Q: The target is a bacterial SRPBCC domain-containing protein, with the sequence MLAKISIATLVKKNLLDTWSAYTNPKDIIIWNAASIDWHTTEVTIDFQVGGKFNFRMEAKDGSFGFDFCGTYTQIIPQQLIAYTIDDSRNVIVHFETAEENNTQITIDFEAENQNPLEQQQQGWQAILDNFKKHVENKA

The starting minibinder is MPLSPEERRRRRARRRGAEEARKALNAILSINPRALEELLQLLERGDGPGTDIARAMLQANVDEVEENPDSEYVTPRARRRARRARRLLER

Structure prediction before any mutation:
């Protein structure tokens, strides 16, 4: 039985804009990083149940990189995206309209057993925080 | 003896660099849990392009383990990886 971790953020943008930024390759390539030293250099998505995604993530100095890959298992437009990472961890992203037409995002994901739970939570939260910053700074 | 303005600036820059490396390490490990092992293997081969970000991430891992010796999450495996990282950083 895998431990489960939940993270969340409140995005000061409406549901449609938030959903669009989360799913659009041109946005993902911008926000999918937690540190100024890293970037995503390629985004490939087949956005449908059974479709695969591949995000190429690299250190900006060229020293290191890897692919983040998975398969979508459920999609409910503007409400839910579920996927399984290639290492078999399941992830569910929830979108809900909040007060003042803002959007609440909650991500529930299965933990892996090689690293501390707090470190995993902080890593996922940092990327989600960068997503929030990106969406809120769009015109 | 107080630090000079230049020494204070260098100290602040090192702290910011360490913080960025820790954020990168946490994010990368949360997405690719094998990333630390892959990084160690890369540096052991000695063939990669620029290493500053990679070495900073390894240093962040060493610091985390050494600063939290009693944490239940600093397992024997984590300690072995940190010792390996330390040896690489000394080369």
């Amino acid at each position: 039985m895998l431990a489960k971790i939940s993270i969340a953020t409140l995005v000061k943008k409406n549901l449609l804009d938030t959903w669009s930024a989360y799913t659009n390759p041109k946005d993902i390539i911008i926000w999918n990083a937690a540190s100024i030293d890293w970037h995503t250099t390629e985004v490939t998505i087949d956005f449908q149940v059974g479709g695969k995604f591949n995000f190429r993530m690299e250190a900006k100095d060229g020293s290191f990189g890897f692919d983040f890959c998975g398969t979508y298992t459920q999609i409910i437009p503007q409400q839910l995206i579920a996927y399984t990472i290639d290492d078999s961890r399941n992830v569910i992203v929830h979108f809900e309209t909040a007060e003042e037409n803002n959007t609440q995002i909650t991500i529930d994901f299965e933990a892996e057993n090689q690293n501390p739970l707090e470190q995993q939570q902080q890593g996922w939260q940092a990327i989600l925080d960068n997503f929030k910053k990106h969406v809120e700074n769009k015109a | 003896m107080p630090l000079s303005p230049e020494e204070r600036r260098r100290r602040r820059a090192r702290r910011r660099g360490a913080e960025e490396a820790r954020k990168a390490l946490n994010a990368i490990l949360s997405i690719n849990p094998r990333a630390l092992e892959e990084l160690l293997q890369l540096l052991e081969r000695g063939d990669g392009p620029g290493t500053d970000i990679a070495r900073a991430m390894l240093q962040a891992n060493v610091d985390e383990v050494e600063e939290n010796p009693d944490s239940e999450y600093v397992t024997p495996r984590a300690r072995r990886r940190a010792r390996r990282a330390r040896r690489l950083l000394e080369r």

A: All structures and outcomes here are model predictions, and none has been checked by experiment.

Q: What does p.Ile28Glu do in the binder's first helix?

A: It is expected to hurt. Ile28 rests against the target's Trp38 and Phe66. Glutamate stays there and adds hydrogen bonds to the backbone of target Ala34 and Ser35, but the pose shifts and binder Asn26 loses its bond to target Gln122. Placing a charge against aromatic rings probably costs more than the new bonds repay.

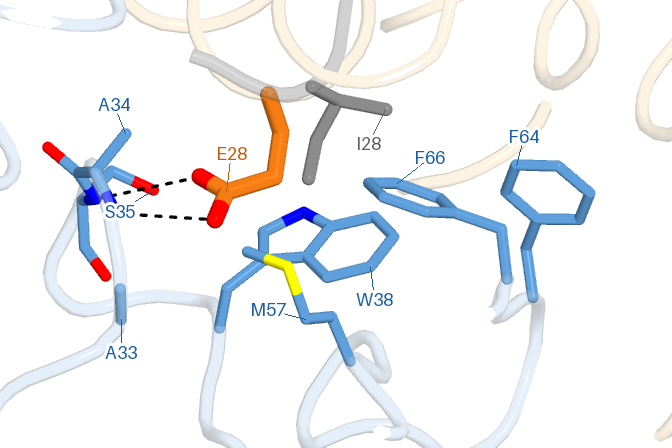
p.Ile28Glu near target Ala34, Ser35, Trp38 and Phe66, with the old side chain gray, the new one orange and target residues blue. These views use one predicted model apiece and draw its polar contacts as dashes; the discussion ignores those that don't recur across predictions.

Q: What about p.Glu38Arg, in the second helix?

A: It is expected to make little difference. Both side chains lie against target Phe64. Tolerance of the reversed charge suggests that this contact does not depend on its sign.

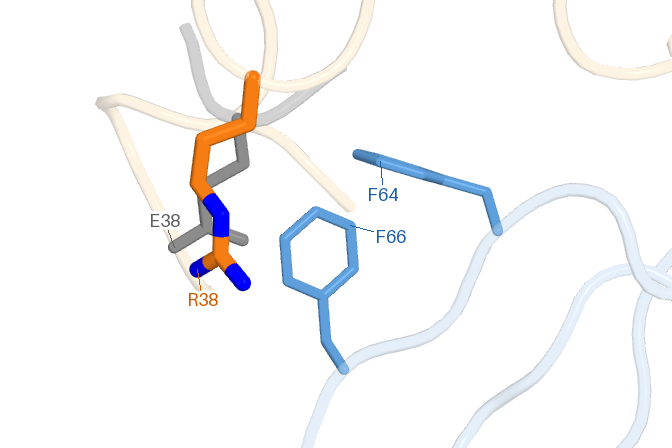
p.Glu38Arg beside target Phe64 and Phe66.

Q: How does p.Glu20Lys/p.Ala35Arg/p.Met57His fare, with a substitution in each of the first three helices?

A: This variant is expected to hurt badly, and it has no reliable pose. In the current lead, Glu20 hydrogen-bonds to target Ser35 and the Ile36 backbone, Ala35 touches target Phe64, and the binder's Met57 meets target Trp38. Lost hydrogen bonds, crowding by arginine or weaker nonpolar packing could each contribute.

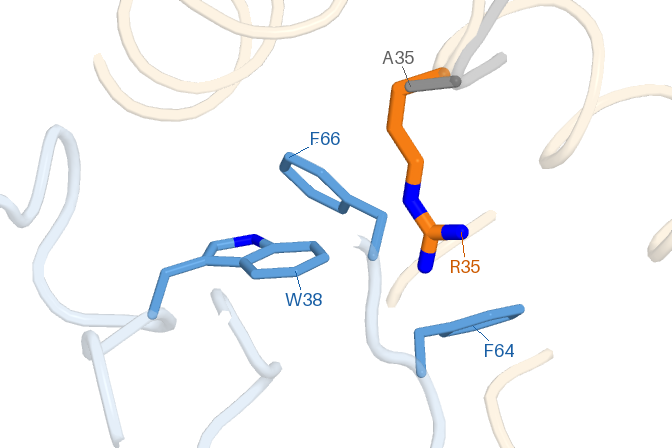
The p.Ala35Arg substitution with target Trp38, Phe64 and Phe66.

Q: And p.Leu39Phe, in the second helix?

A: The expected effect is neutral. Phenylalanine takes over leucine's contact with target Phe64. Either large hydrophobic side chain appears to cover that ring adequately, so the starting design remains the current lead.

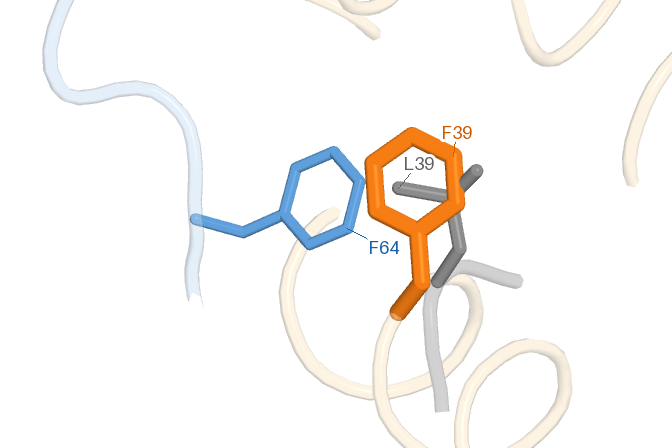
p.Leu39Phe next to target Phe64.

Q: What happens with p.Asn26Asp, in the first helix?

A: Little change is expected. Asn26 hydrogen-bonds to target Gln119 and Gln122, while the similarly shaped aspartate keeps only the Gln119 bond. Binder Pro33 gains contacts with target Arg89 and Asn115, which may offset the loss.

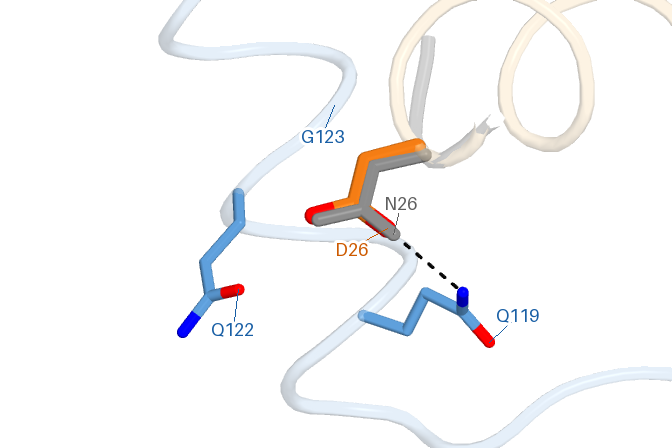
p.Asn26Asp with target Gln119, Gln122 and Gly123.

Q: What does p.Leu39Ala do?

A: It is expected to hurt. Alanine no longer reaches target Phe64, and the binder's Ala35 and Glu38 lose that ring too, although its Met57 picks it up. Since leucine and phenylalanine both serve here, a bulky hydrophobic side chain probably holds the second helix against the target.

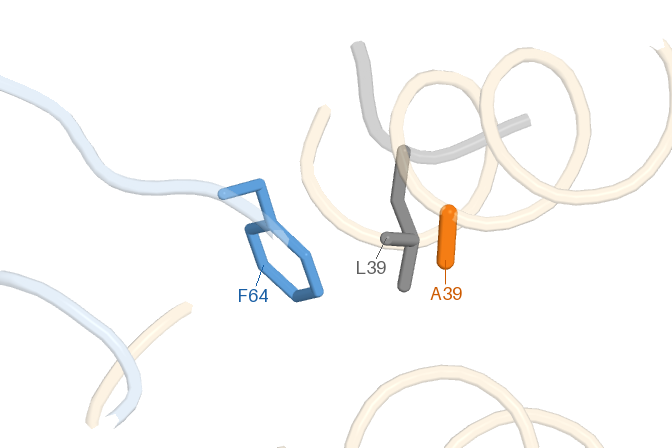
p.Leu39Ala opposite target Phe64.

Q: How about p.Asn26Thr/p.Pro49His/p.Gly50Tyr?

A: Together they are expected to hurt severely. Thr26 touches target Gln119, Gln122 and Gly123 but lacks asparagine's hydrogen bonds. Binder positions 49 and 50, in the loop before the third helix, make no lasting target contact before or after. Replacing proline and glycine could disturb that loop, but this cannot be separated from the lost bonds.

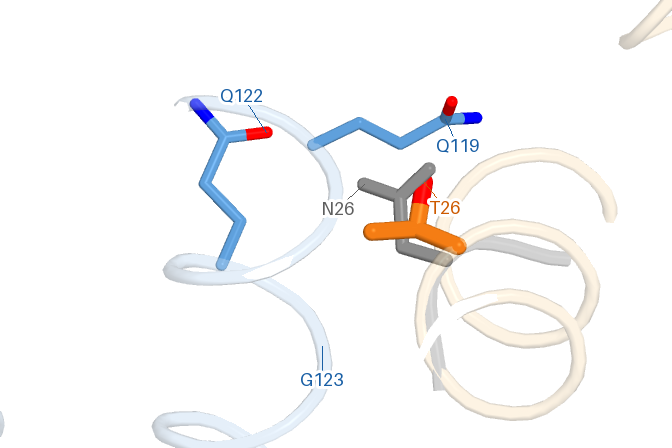
The p.Asn26Thr substitution with target Gln119, Gln122 and Gly123.

Q: What is the effect of p.Ile31Gln, at the end of the first helix?

A: It is expected to help, and this variant becomes the current lead. Ile31 sits among the target's Met57, Phe66, Phe68 and Ile127, with its backbone bonded to target Arg89. Glutamine keeps only the phenylalanine contacts and adds a hydrogen bond to the target's Asn32. Binder residues 27 and 28 also reach target Ala34. The site may suit a neutral polar tip on a slender chain, though the contacts do not fully explain the gain.

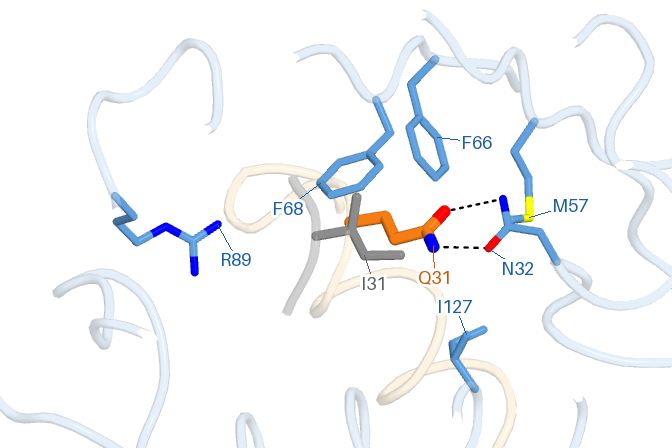
p.Ile31Gln among target Asn32, Met57, Phe66, Phe68, Arg89 and Ile127.

Q: What about p.Glu64Trp, in the binder's third helix?

A: It is expected neither to help nor to hurt. Glu64 has no consistent partner, whereas tryptophan reaches target Pro116. Other contacts come and go, including a lost bond between binder Asn26 and target Gln119, so the added surface brings no net gain.

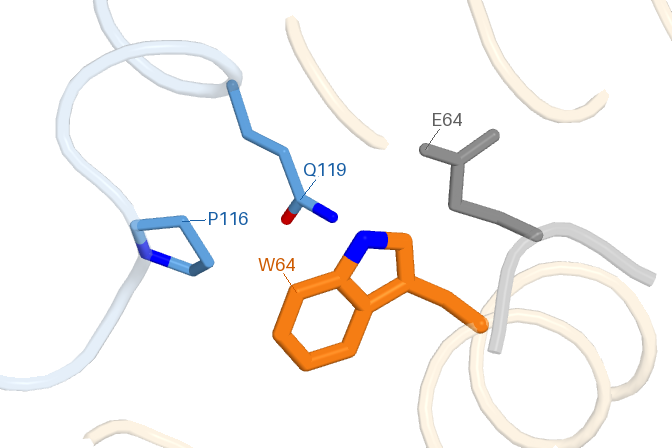
p.Glu64Trp near target Pro116 and Gln119.

Q: And p.Leu42His, in the second helix?

A: No real change is expected. Leucine and histidine both only graze target Ser63, which probably leaves this position fairly free. Backbone bonds from binder Asp52 and Ile53 to target Asp61 disappear, while binder Ser30 regains one to target Arg89.

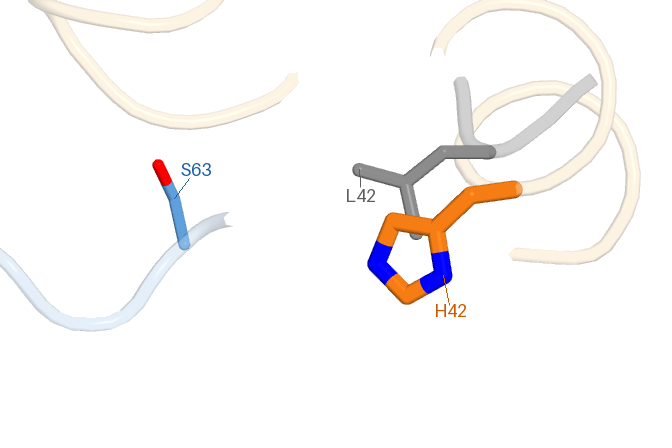
p.Leu42His near target Ser63.

Q: How does p.Leu36His fare, in the same helix?

A: It is also expected to be neutral. Neither side chain holds a contact with the target, so the added polarity has little to act on at the interface. The current lead still carries only p.Ile31Gln.

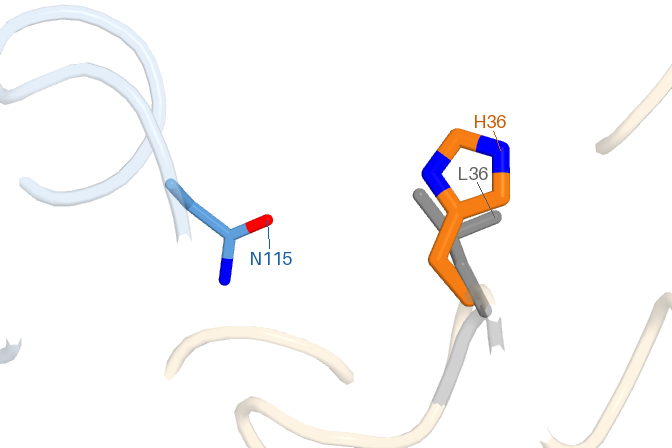
p.Leu36His with target Asn115.

Q: What does p.Leu39Pro/p.Leu42Pro/p.Pro49Asn do?

A: The combination is expected to hurt greatly. Binder position 39 loses target Phe64, as does its neighbor Glu38, and position 42 remains marginal. Pro49 lies against target Gly62 in the current lead, while asparagine only brushes target Asp61. Prolines lack the backbone NH that a helix needs, so distortion of the second helix is plausible, though no substitution is isolated.

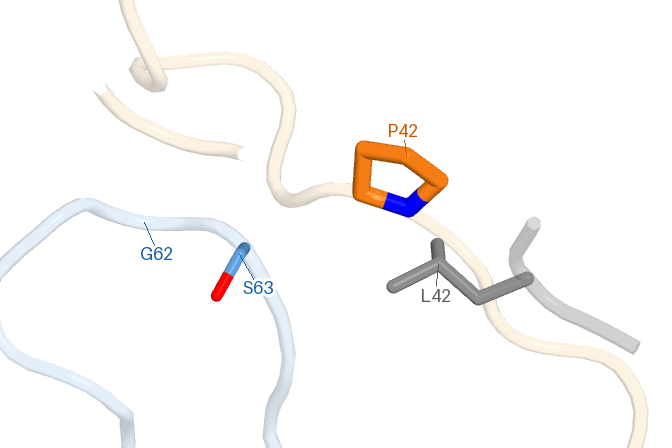
The p.Leu42Pro substitution near target Gly62 and Ser63, with the old binder laid onto the new pose.

Q: What about p.Gln31Arg/p.Leu39Lys/p.Ile53Met?

A: This is expected to hurt heavily, and no dependable pose emerges. Positive charges replace Gln31, which faces target Phe66 and Phe68, and Leu39, which faces target Phe64. Methionine replaces the third helix's Ile53, which nestles against target Asp37, Trp38 and Ala59 through Asp61. Charge on the aromatic patch may be the problem, but any of the substitutions could contribute.

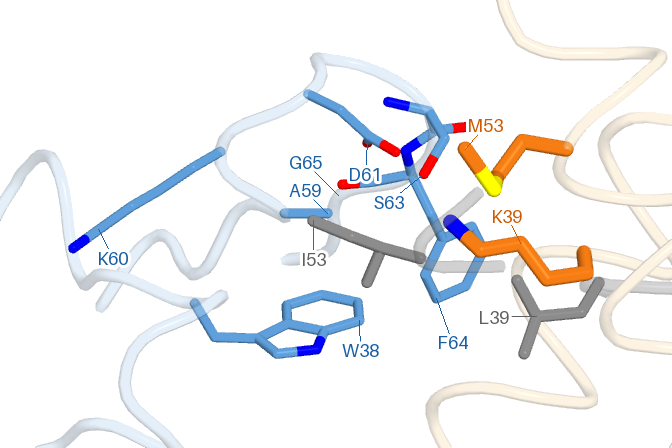
p.Ile53Met and p.Leu39Lys near target Trp38, Ala59, Lys60, Asp61 and Phe64, with the variant laid onto the earlier design's pose.

Q: How does p.Ala24Gly/p.Leu29Ile/p.Arg81Gln fare?

A: It is expected to help, and all three substitutions join the current lead. In the first helix, position 24 stays at the fringe of target Ser35, and Ile29 keeps leucine's contacts with target Asn115 and Gln119. In the fourth helix, Gln81 gives up arginine's faint touch on target Gln114 and Asn115. Binder Glu20 recovers its bond to the target's Ile36 backbone, and binder Ser30 its bond to target Arg89. The first helix may sit better, but no single substitution can be credited.

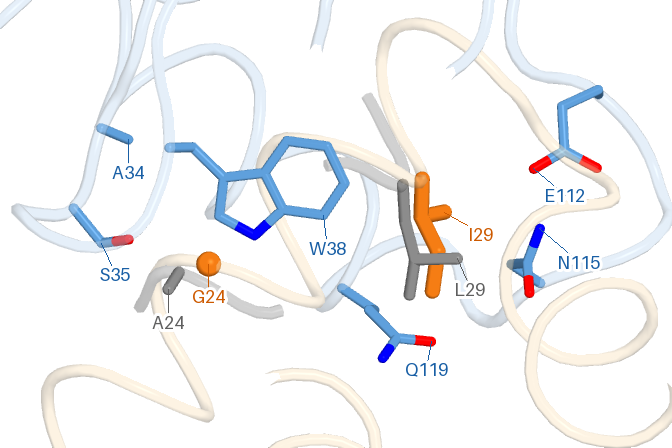
p.Leu29Ile and p.Ala24Gly with target Ser35, Trp38, Asn115 and Gln119.

Q: And p.Glu38Asn?

A: It is expected to leave things about level. Asparagine touches target Phe64 as glutamate does. Negative, positive and neutral side chains perform alike here, so this position appears permissive.

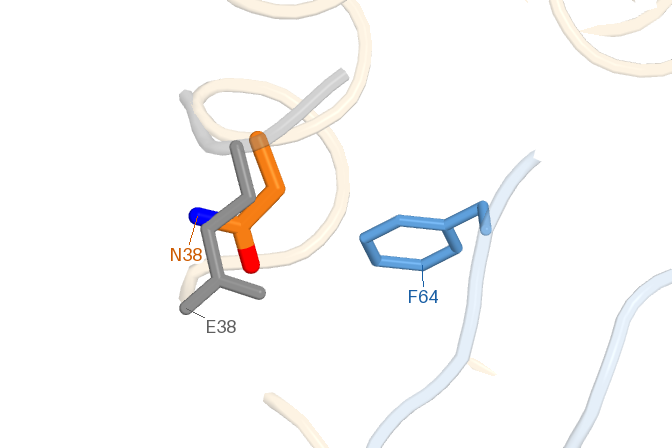
p.Glu38Asn beside target Phe64.

Q: What does p.Ile28Ala do?

A: It is expected to help, and it is carried forward. Alanine keeps target Trp38 and Phe66 but releases Phe64, which binder Ala35 now touches. Binder Glu20 adds a backbone bond to target Ser35 and binder Ser30 meets target Gln120, although Gln31 loses its bond to the target's Asn32. A small nonpolar side chain probably lets the helix settle against the rings without the charge that glutamate brings.

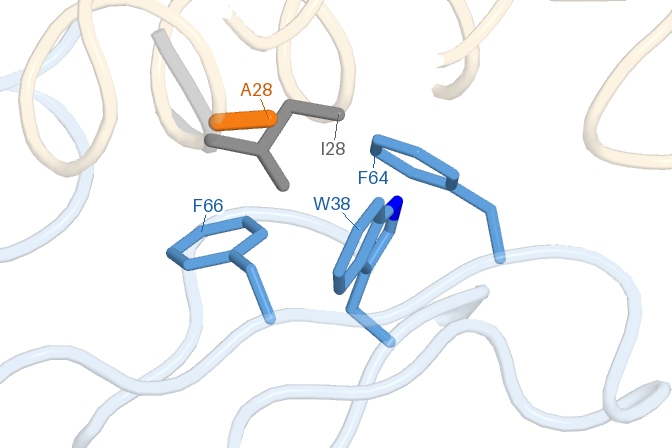
p.Ile28Ala with target Trp38, Phe64 and Phe66.

Q: Which design is best overall?

A: It is p.Ala24Gly/p.Ile28Ala/p.Leu29Ile/p.Ile31Gln/p.Arg81Gln, which is predicted to be far better than the start and has a confidently modelled interface. Its sequence is MPLSPEERRRRRARRRGAEEARKGLNAAISQNPRALEELLQLLERGDGPGTDIARAMLQANVDEVEENPDSEYVTPRARRQARRARRLLER

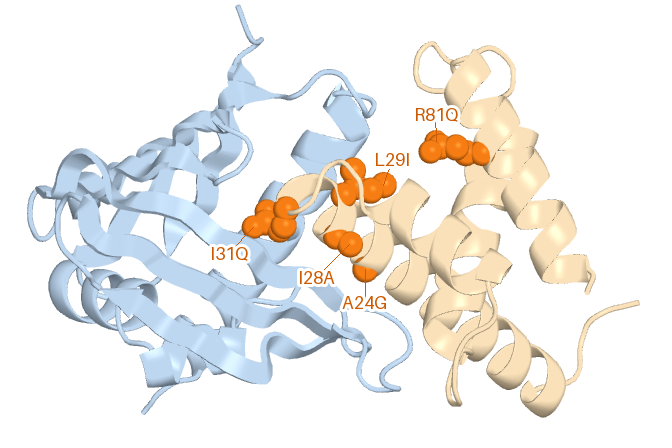
The whole final complex, with the target pale blue, the binder pale orange and side chains that differ from the start as orange spheres.

Q: What does this target want from a binder?

A: The predictions favor uncharged side chains against its aromatic patch. That means a small alanine at binder position 28, facing target Trp38 and Phe66, and a large hydrophobic residue at 39, leucine or phenylalanine, on target Phe64. At 31 they favor glutamine, which ends up against the target's Met57, Phe66, Phe68 and Ile127, so its advantage does not seem to require the bond to target Asn32.

Around that patch, the best design hydrogen-bonds through Glu20 to target Ser35 and Ile36, through Asn26 to target Gln119 and Gln122, and through the Ser30 backbone to target Arg89 and Trp124. Its Ile53 holds the target's Ala59 to Asp61 stretch, and its Met57 meets target Trp38. Aspartate is tolerated at binder position 26, and positions 36, 38, 42 and 64 accept substitutions without gain.

The predictions disfavor glutamate at binder position 28 and alanine at 39. Prolines in the second helix, positive charges at 20, 31, 35 or 39, and replacing the loop's Pro49 and Gly50 also warrant caution, though that evidence comes only from combined substitutions.